# A nanobody against a PF04296 family protein, edit by edit

The starting design was a 117-residue nanobody modelled against a PF04296 family protein from Bacillota, with all three CDR loops on the target. All structures and effects on binding were computed rather than measured.

Target sequence: MRPKKTPLRMCAGCGEMKPKKELARVVRAPQKEDESGSPLPPEISLDLTGKKPGRGAYLCLDAQCLKQARKSRRLERAFSCKIPEEVYQRLEEEIAQAERAAQEAQQPAGPLDEKGQPIIVIEEPEEPLPRRKGGGHG

Starting nanobody: QVQLQESGGGLVQAGGSLRLSCKASGIRLRNFITTWYRQAPGKERELVALIDLLGDTDTVDSVKGRFTISRDNVQNTVYLEMNNLKPEDTAVYYCNAQVYLKDEEYWGQGTQVTVSS

Co-folded model of the target and the binder:
Amino acid sequence: MRPKKTPLRMCAGCGEMKPKKELARVVRAPQKEDESGSPLPPEISLDLTGKKPGRGAYLCLDAQCLKQARKSRRLERAFSCKIPEEVYQRLEEEIAQAERAAQEAQQPAGPLDEKGQPIIVIEEPEEPLPRRKGGGHG
Amino acid sequence: QVQLQESGGGLVQAGGSLRLSCKASGIRLRNFITTWYRQAPGKERELVALIDLLGDTDTVDSVKGRFTISRDNVQNTVYLEMNNLKPEDTAVYYCNAQVYLKDEEYWGQGTQVTVSS
Repeated sequence: MRPKKTPLRMCAGCGEMKPKKELARVVRAPQKEDESGSPLPPEISLDLTGKKPGRGAYLCLDAQCLKQARKSRRLERAFSCKIPEEVYQRLEEEIAQAERAAQEAQQPAGPLDEKGQPIIVIEEPEEPLPRRKGGGHG
Repeated sequence: QVQLQESGGGLVQAGGSLRLSCKASGIRLRNFITTWYRQAPGKERELVALIDLLGDTDTVDSVKGRFTISRDNVQNTVYLEMNNLKPEDTAVYYCNAQVYLKDEEYWGQGTQVTVSS
């Protein structure tokens, strides 16, 4: 039985080779033009689904790997363009948000009320708060 | 126990509109990539639209401009607004939630959309 091939990619930050499905993809979208045919600025974003069209580069889901990739300019080499500071700042925020969401998704949801919302446990429980309009009668 | 419940399907005339809902329990959809798929009889299930945990969305070209996906984090619900419906949009629509970079995913049971000419 031959093992299933797993495509490997190098993290642009730490340089480790990992299965592609374990790495966050950063994508440079295909070059776009305005109505007069002039090139628009390059669009670079975090691609959480792997479905965004364009050239991909890969990072561990880890803020330190983005920091290393920024210092080494590996993303700029991979995309053949300069990357503005505000794009790096946005990528940093997006990676931190995605890292937190993945951690939270792997924890069981706490108890939920009849509306499917989390029940917040307070040391001294408050009475159920009636809300305006249908809120007080659940 | 995780459940995704689709609703809002039904029979509609061509050119009409429907709004599908995918309400989750046991998970918070803000932490997942949520995707609407559809499957017509005898066809493979196909992606229609998705919204990721950052709030970015994508739609397949055949429905772009007609369908809009959105998420309400307070109601823990993802919507698919479908406008200018065509008979070829007839399918069972499924909600899927997937953990980023993991194999874990959840499926709803589906809701039927039927568009009459």

Residues are numbered sequentially along each chain, without an antibody numbering scheme. CDR1 lay against a target helix at Ala101, Glu104 and Ala105. CDR2 bridged the same helix and the target loop carrying Leu48, Thr49, Lys51 and Lys52, while CDR3 reached target Leu23, Ala24, Leu48 and Leu61. Each mutant was made from the best design so far, called the parent sequence, and compared with it.

## The helix face and neighbouring leucines

The edit N31Y replaced a CDR1 asparagine that touched target Ala101 and Ala105 and hydrogen-bonded to Glu104. The mutant was predicted to bind about as well and was not kept. In a shifted pose, tyrosine touched all three residues without the hydrogen bond, so added surface contact may have offset the lost polar one.

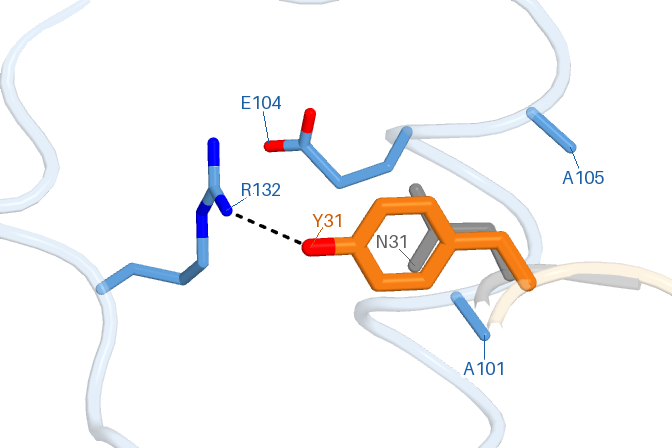
N31Y beside target Ala101, Glu104 and Ala105, with the old side chain gray, the new one orange and target residues blue. The close-ups each come from a single predicted structure, whose polar contacts are dashed; some don't hold up in repeat predictions, and the text doesn't count them.

G26I, F32Y, L54N and K102H came together. Binder Gly26 had grazed target Ala109, Phe32 had touched target Ala105, Leu54 had met target Leu48, Glu94 and Gln97, and Lys102 had reached target Gln106. This mutant was expected to be a far weaker binder. It could not be placed reliably, so no single edit could be blamed.

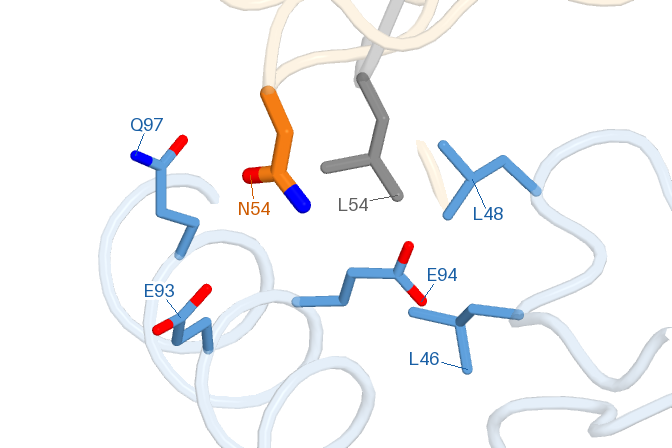
L54N near target Leu46, Leu48, Glu94 and Gln97.

In CDR3, L101V shortened a leucine resting against target Glu22, Leu23 and Leu61. The edit was predicted to impair binding. The binder moved, and valine kept target Glu22 and Leu61 but lost Leu23, suggesting that reach mattered here as well as hydrophobicity.

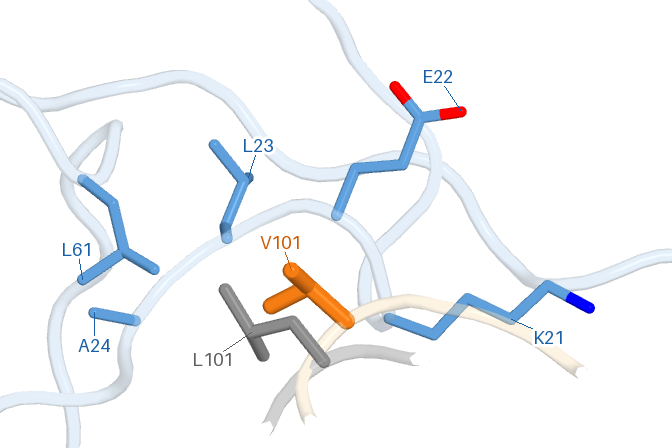
L101V with target Glu22, Leu23 and Leu61.

## Around the target's Leu48 loop

L54P changed the CDR2 leucine lying against target Leu48, Glu94 and Gln97. The mutant was predicted to bind far worse. Proline retained only target Leu48, and in the altered pose binder Asp56 lost its salt bridge to target Lys52, although binder Leu101 gained target Ala24. Proline's compact ring probably could not cover the surface that leucine had.

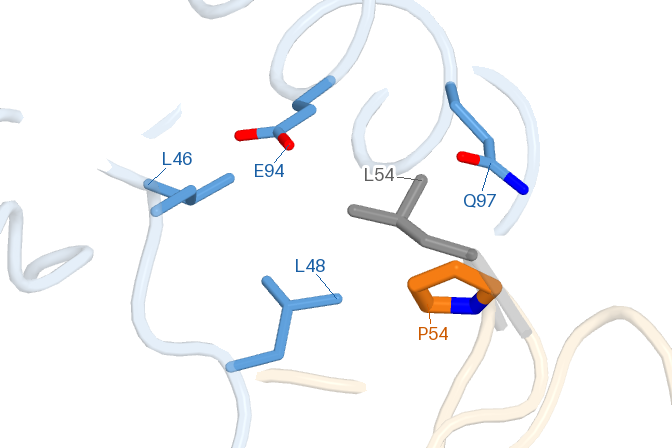
L54P among target Leu46, Leu48, Glu94 and Gln97.

L50N put a polar amide where a CDR2 leucine had touched target Thr49 and Lys51. Predicted to bind better, this mutant became the parent sequence. The binder resettled, with Asn50 only brushing target Thr49. The contacts did not explain the gain, though an amide may suit these polar surroundings better than leucine.

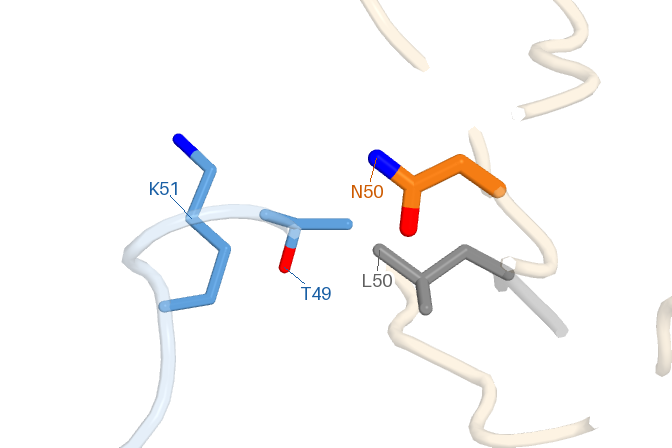
L50N beside target Thr49 and Lys51.

Another mutant combined I27V, N31H, L101V and K102I. Binder Ile27 had skimmed target Ala109 and Leu112, Asn31 had held target Ala101, Glu104 and Ala105, Leu101 had met target Glu22, Leu23 and Leu61, and Lys102 had grazed target Gln106. The set was predicted to impair binding severely and gave no dependable pose. L101V, already unfavorable alone, plausibly contributed.

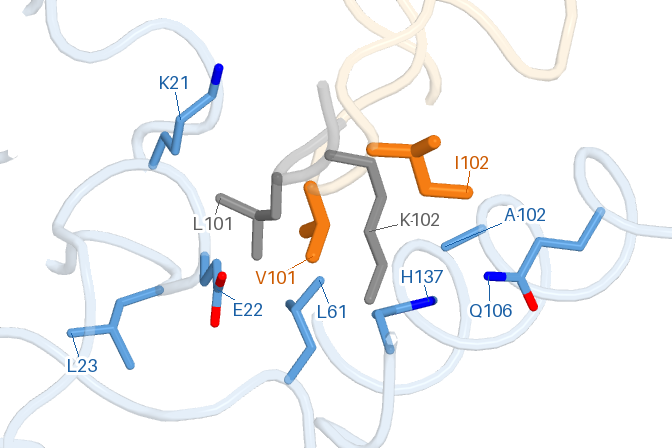
L101V and K102I near target Glu22, Leu23, Leu61 and Gln106.

L53F, L54I, Y100Q and D103T spanned CDR2 and CDR3. Binder Leu53, Leu54 and Tyr100 had all converged on target Leu48 and the adjacent helix, while Asp103 had formed a salt bridge with target Lys21. The mutant was expected to be a much weaker binder. No trustworthy pose emerged, leaving disruption of the hydrophobic cluster as only a possible cause.

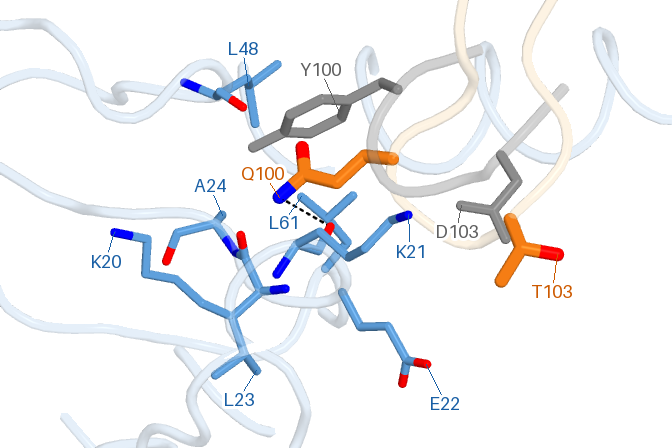
Y100Q and D103T with target Lys21, Ala24, Leu48 and Leu61.

Y100H alone replaced the CDR3 tyrosine nestled among target Ala24, Leu48, Leu61 and Ala98. This mutant was predicted to bind far worse. In a changed pose, histidine hydrogen-bonded to the backbone of target Leu23 and Leu48 but lay against only Leu48, which binder Asp52 no longer touched. New hydrogen bonds apparently could not replace the larger ring's coverage of a nonpolar site.

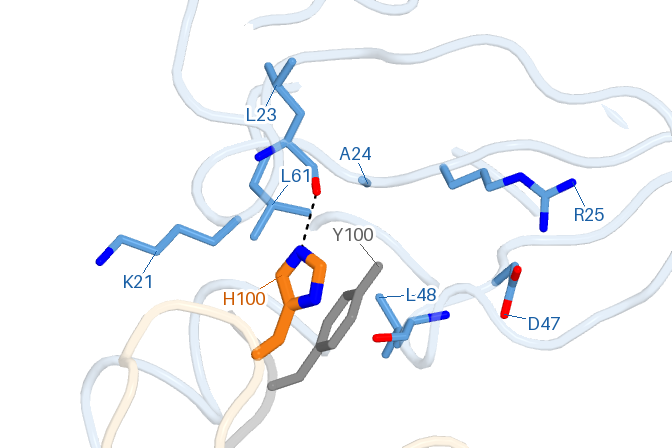
Y100H among target Leu23, Ala24, Leu48 and Leu61.

L53P altered a CDR2 leucine that contacted target Leu48, Ala98 and Ala101 and hydrogen-bonded through its backbone to Gln97. The edit was predicted to improve binding and was carried forward. Proline kept all but target Ala98, and binder Val99 gained target Ala102 and Gln106. Because proline restricts backbone rotation, it may have steadied a useful loop shape.

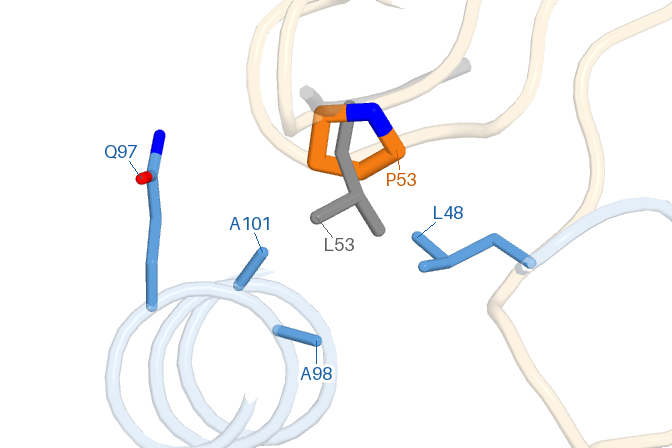
L53P beside target Leu48, Gln97, Ala98 and Ala101.

## The lysine edge and the helix end

D58S removed a CDR2 aspartate that leaned on target Lys51. Predicted binding was essentially unchanged, and the parent sequence stayed. Serine scarcely reached the lysine, suggesting that neither this contact nor the negative charge contributed much.

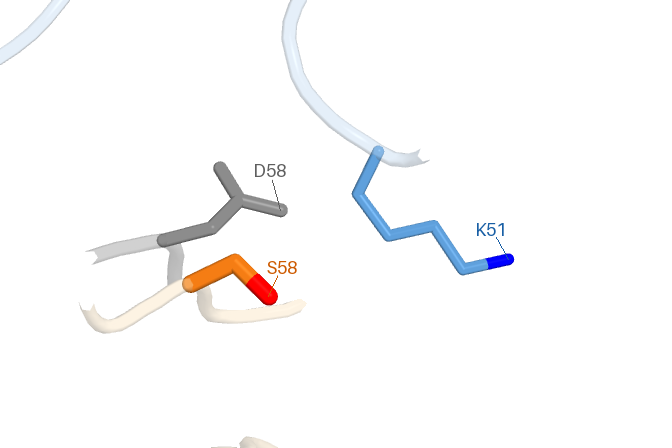
D58S next to target Lys51.

I27N, D56W, V99A and D103S were made together. Binder Ile27 had grazed target Ala109 and Pro118, Asp56 had paired with target Lys52, Val99 had touched target Ala102, Ala105 and Gln106, and Asp103 by now had no consistent partner. The mutant was expected to be a stronger binder and became the parent sequence.

In the adjusted pose, binder Asn27 hydrogen-bonded to the backbone of target Glu104 and Ala105, and Trp56 spread across target Thr49, Lys51 and Lys52. Binder Ala99 and Ser103 made little or no contact, while Asn31, Lys102 and Glu104 gained contacts with target Glu104, Ala102 and Gln106, respectively. An amide can satisfy exposed backbone near a helix end, and an indole can lie along lysine's hydrocarbon stem. Either may have helped, but neither was tested alone.

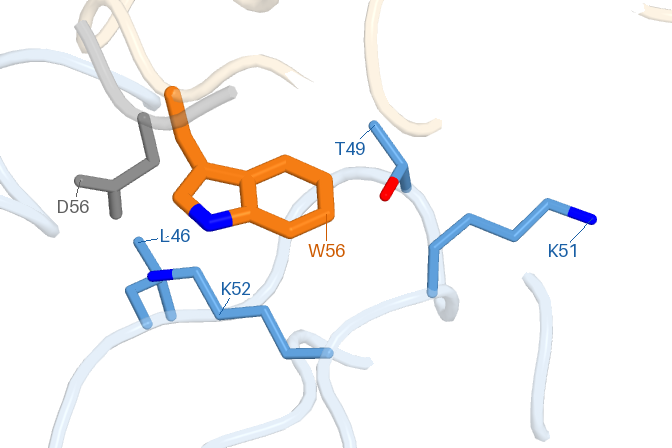
D56W with target Thr49, Lys51 and Lys52.

## Between Leu48 and the helix

L54D introduced a charge where the binder's leucine had met target Leu46, Leu48, Glu94 and Gln97. The edit was predicted to impair binding greatly, and the binder had no reliable placement. A carboxylate would probably be poorly accommodated beside the target's leucines and repelled by its Glu94.

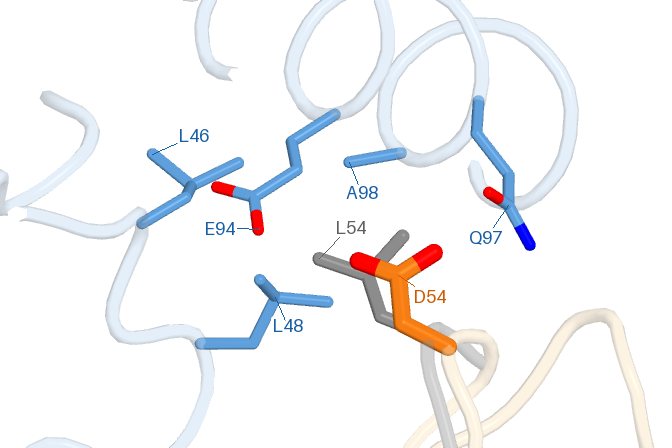
L54D laid onto the parent sequence's pose, near target Leu46, Leu48, Glu94 and Gln97.

A99L enlarged a CDR3 alanine that only brushed target Ala105. The mutant was predicted to bind worse. Leucine made fuller contact there, but the binder moved. Its Arg30 gained a salt bridge to target Glu104, while its Asn27 and Asn31 lost contacts with that residue and its Arg28 left target Pro118. The extra bulk may have displaced CDR1.

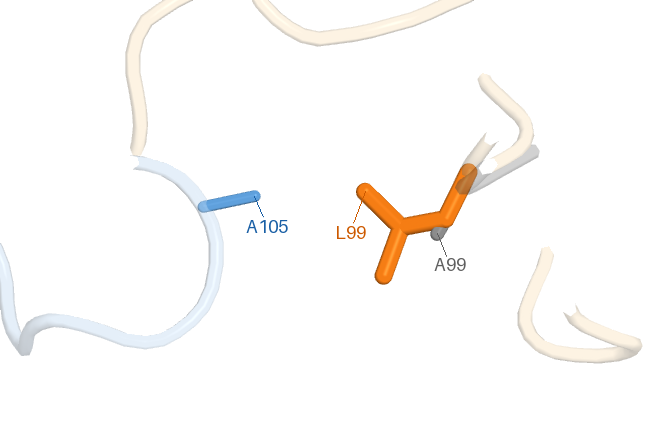
A99L beside target Ala105.

D52E lengthened a CDR2 aspartate adjoining target Leu48. The result was expected to be a weaker binder. Glutamate still touched that leucine, but binder Trp56 lost target Thr49, so even one additional methylene may have disturbed a neighbour.

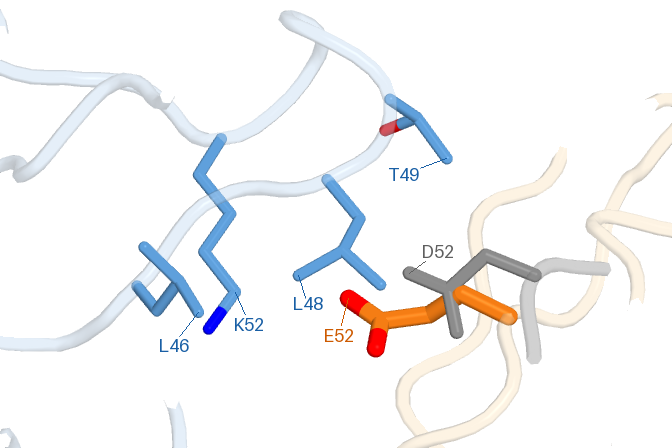
D52E near target Leu48, Thr49 and Lys52.

N27I, N50L and P53L restored starting residues, alongside W56N. Binder Asn27 had bonded to the target helix backbone, Asn50 had skimmed target Thr49 and Lys51, Pro53 had met target Leu48, Gln97 and Ala101, and Trp56 had covered target Thr49, Lys51 and Lys52. Together the edits were predicted to impair binding. Both leucines made contact, but binder Ile27 lacked the backbone hydrogen bonds and Asn56 hardly reached target Lys52. Those losses may have added to the cost of undoing two favorable edits.

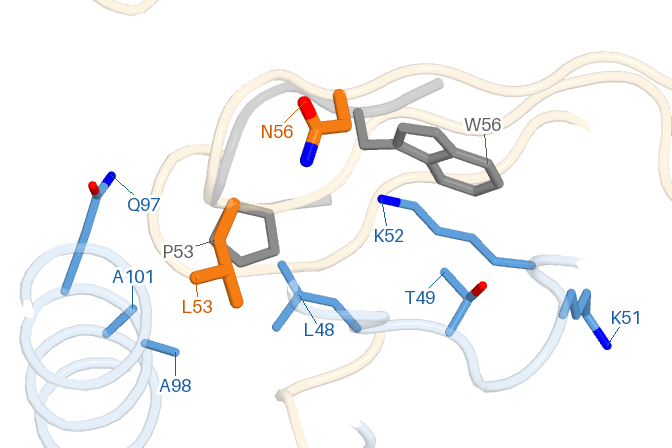
P53L and W56N with target Leu48, Thr49, Lys51, Lys52 and Ala101.

A99V returned valine to the position where the binder's alanine grazed target Ala105. The mutant was predicted to bind about equally well, so alanine stayed. Valine touched target Ala102, Ala105 and Gln106, while binder Lys102 lost target Ala102 and binder Glu104 lost packing against target Gln106. This apparently even trade suggested that V99A had not driven the earlier gain.

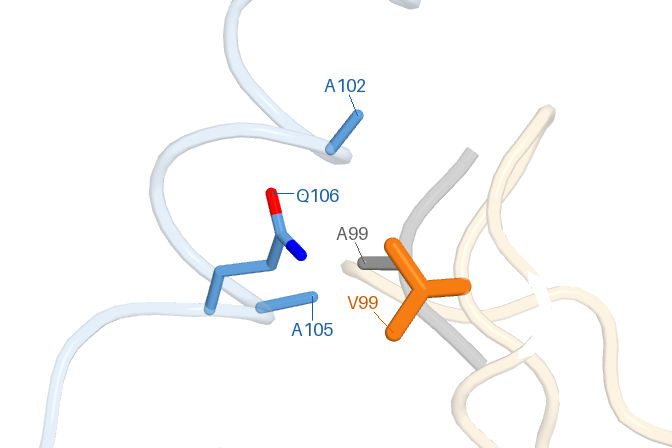
A99V beside target Ala102, Ala105 and Gln106.

N27S, I51S, Y100L and L101I involved all three loops. Binder Asn27 had bonded to the backbone of target Glu104 and Ala105, Ile51 had no lasting target contact, and Tyr100 and Leu101 together had covered target Glu22, Leu23, Ala24, Leu48, Leu61 and Ala98. This mutant was predicted to bind worse. Binder Ser27 lost the hydrogen bonds, and the new CDR3 side chains left target Glu22, Leu23 and Ala24 while gaining Ala102. Binder Ile33 and Pro53 also slipped off target Leu48, suggesting a poorer overall seat that could not be traced to one edit.

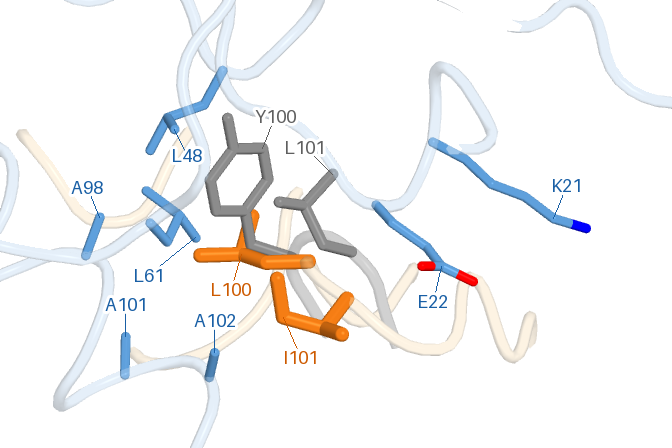
Y100L and L101I among target Leu48, Leu61, Ala98 and Ala102.

P53G removed the CDR2 ring that touched target Leu48 and Ala101, at a position whose backbone bonded to target Gln97. The mutant was expected to be a far weaker binder. Glycine kept only the hydrogen bond, and as the binder shifted, its Tyr100 exchanged target Ala24 and Leu61 for Ala101. Lost nonpolar contact and a looser loop were both plausible causes.

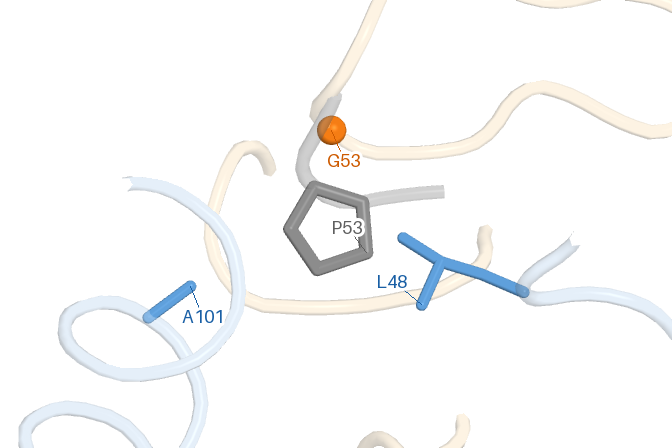
P53G next to target Leu48 and Ala101.

## The whole interface

The best design carried I27N, L50N, L53P, D56W, V99A and D103S. It was predicted to bind far better than the starting design, with a confidently modelled interface.

Final nanobody: QVQLQESGGGLVQAGGSLRLSCKASGNRLRNFITTWYRQAPGKERELVANIDPLGWTDTVDSVKGRFTISRDNVQNTVYLEMNNLKPEDTAVYYCNAQAYLKSEEYWGQGTQVTVSS

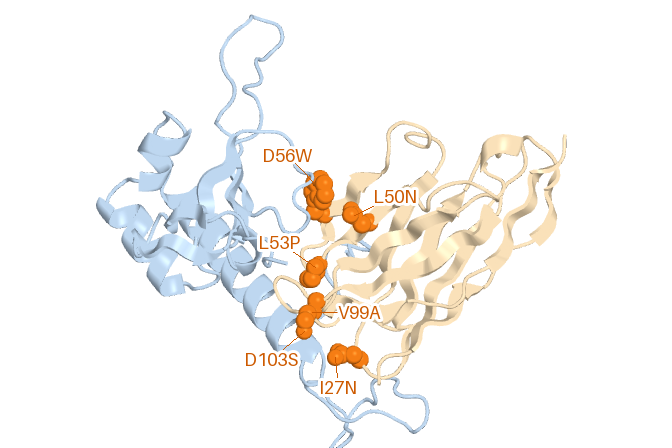
The final complex, with the target pale blue, the binder pale orange and side chains that differ from the start as orange spheres.

The predictions favored a hydrophobic core around target Leu48 and Leu61. On the binder, this meant tyrosine's large ring at 100, leucine's reach at 54 and 101, and proline at 53, where leucine served less well. Around that core they favored asparagine over leucine at 50 and aspartate over glutamate at 52. Binder Asn27 at the helix end and Trp56 along the target's lysines also appeared suitable, though supported only by combined edits. Binder positions 31 and 58 tolerated the single edits tried, and 99 accepted alanine or valine.

The predictions disfavored aspartate or proline at binder position 54, glycine at 53, histidine at 100, valine at 101 and leucine at 99. Above all, they favored keeping the target's nonpolar patch covered, even when an alternative offered new hydrogen bonds.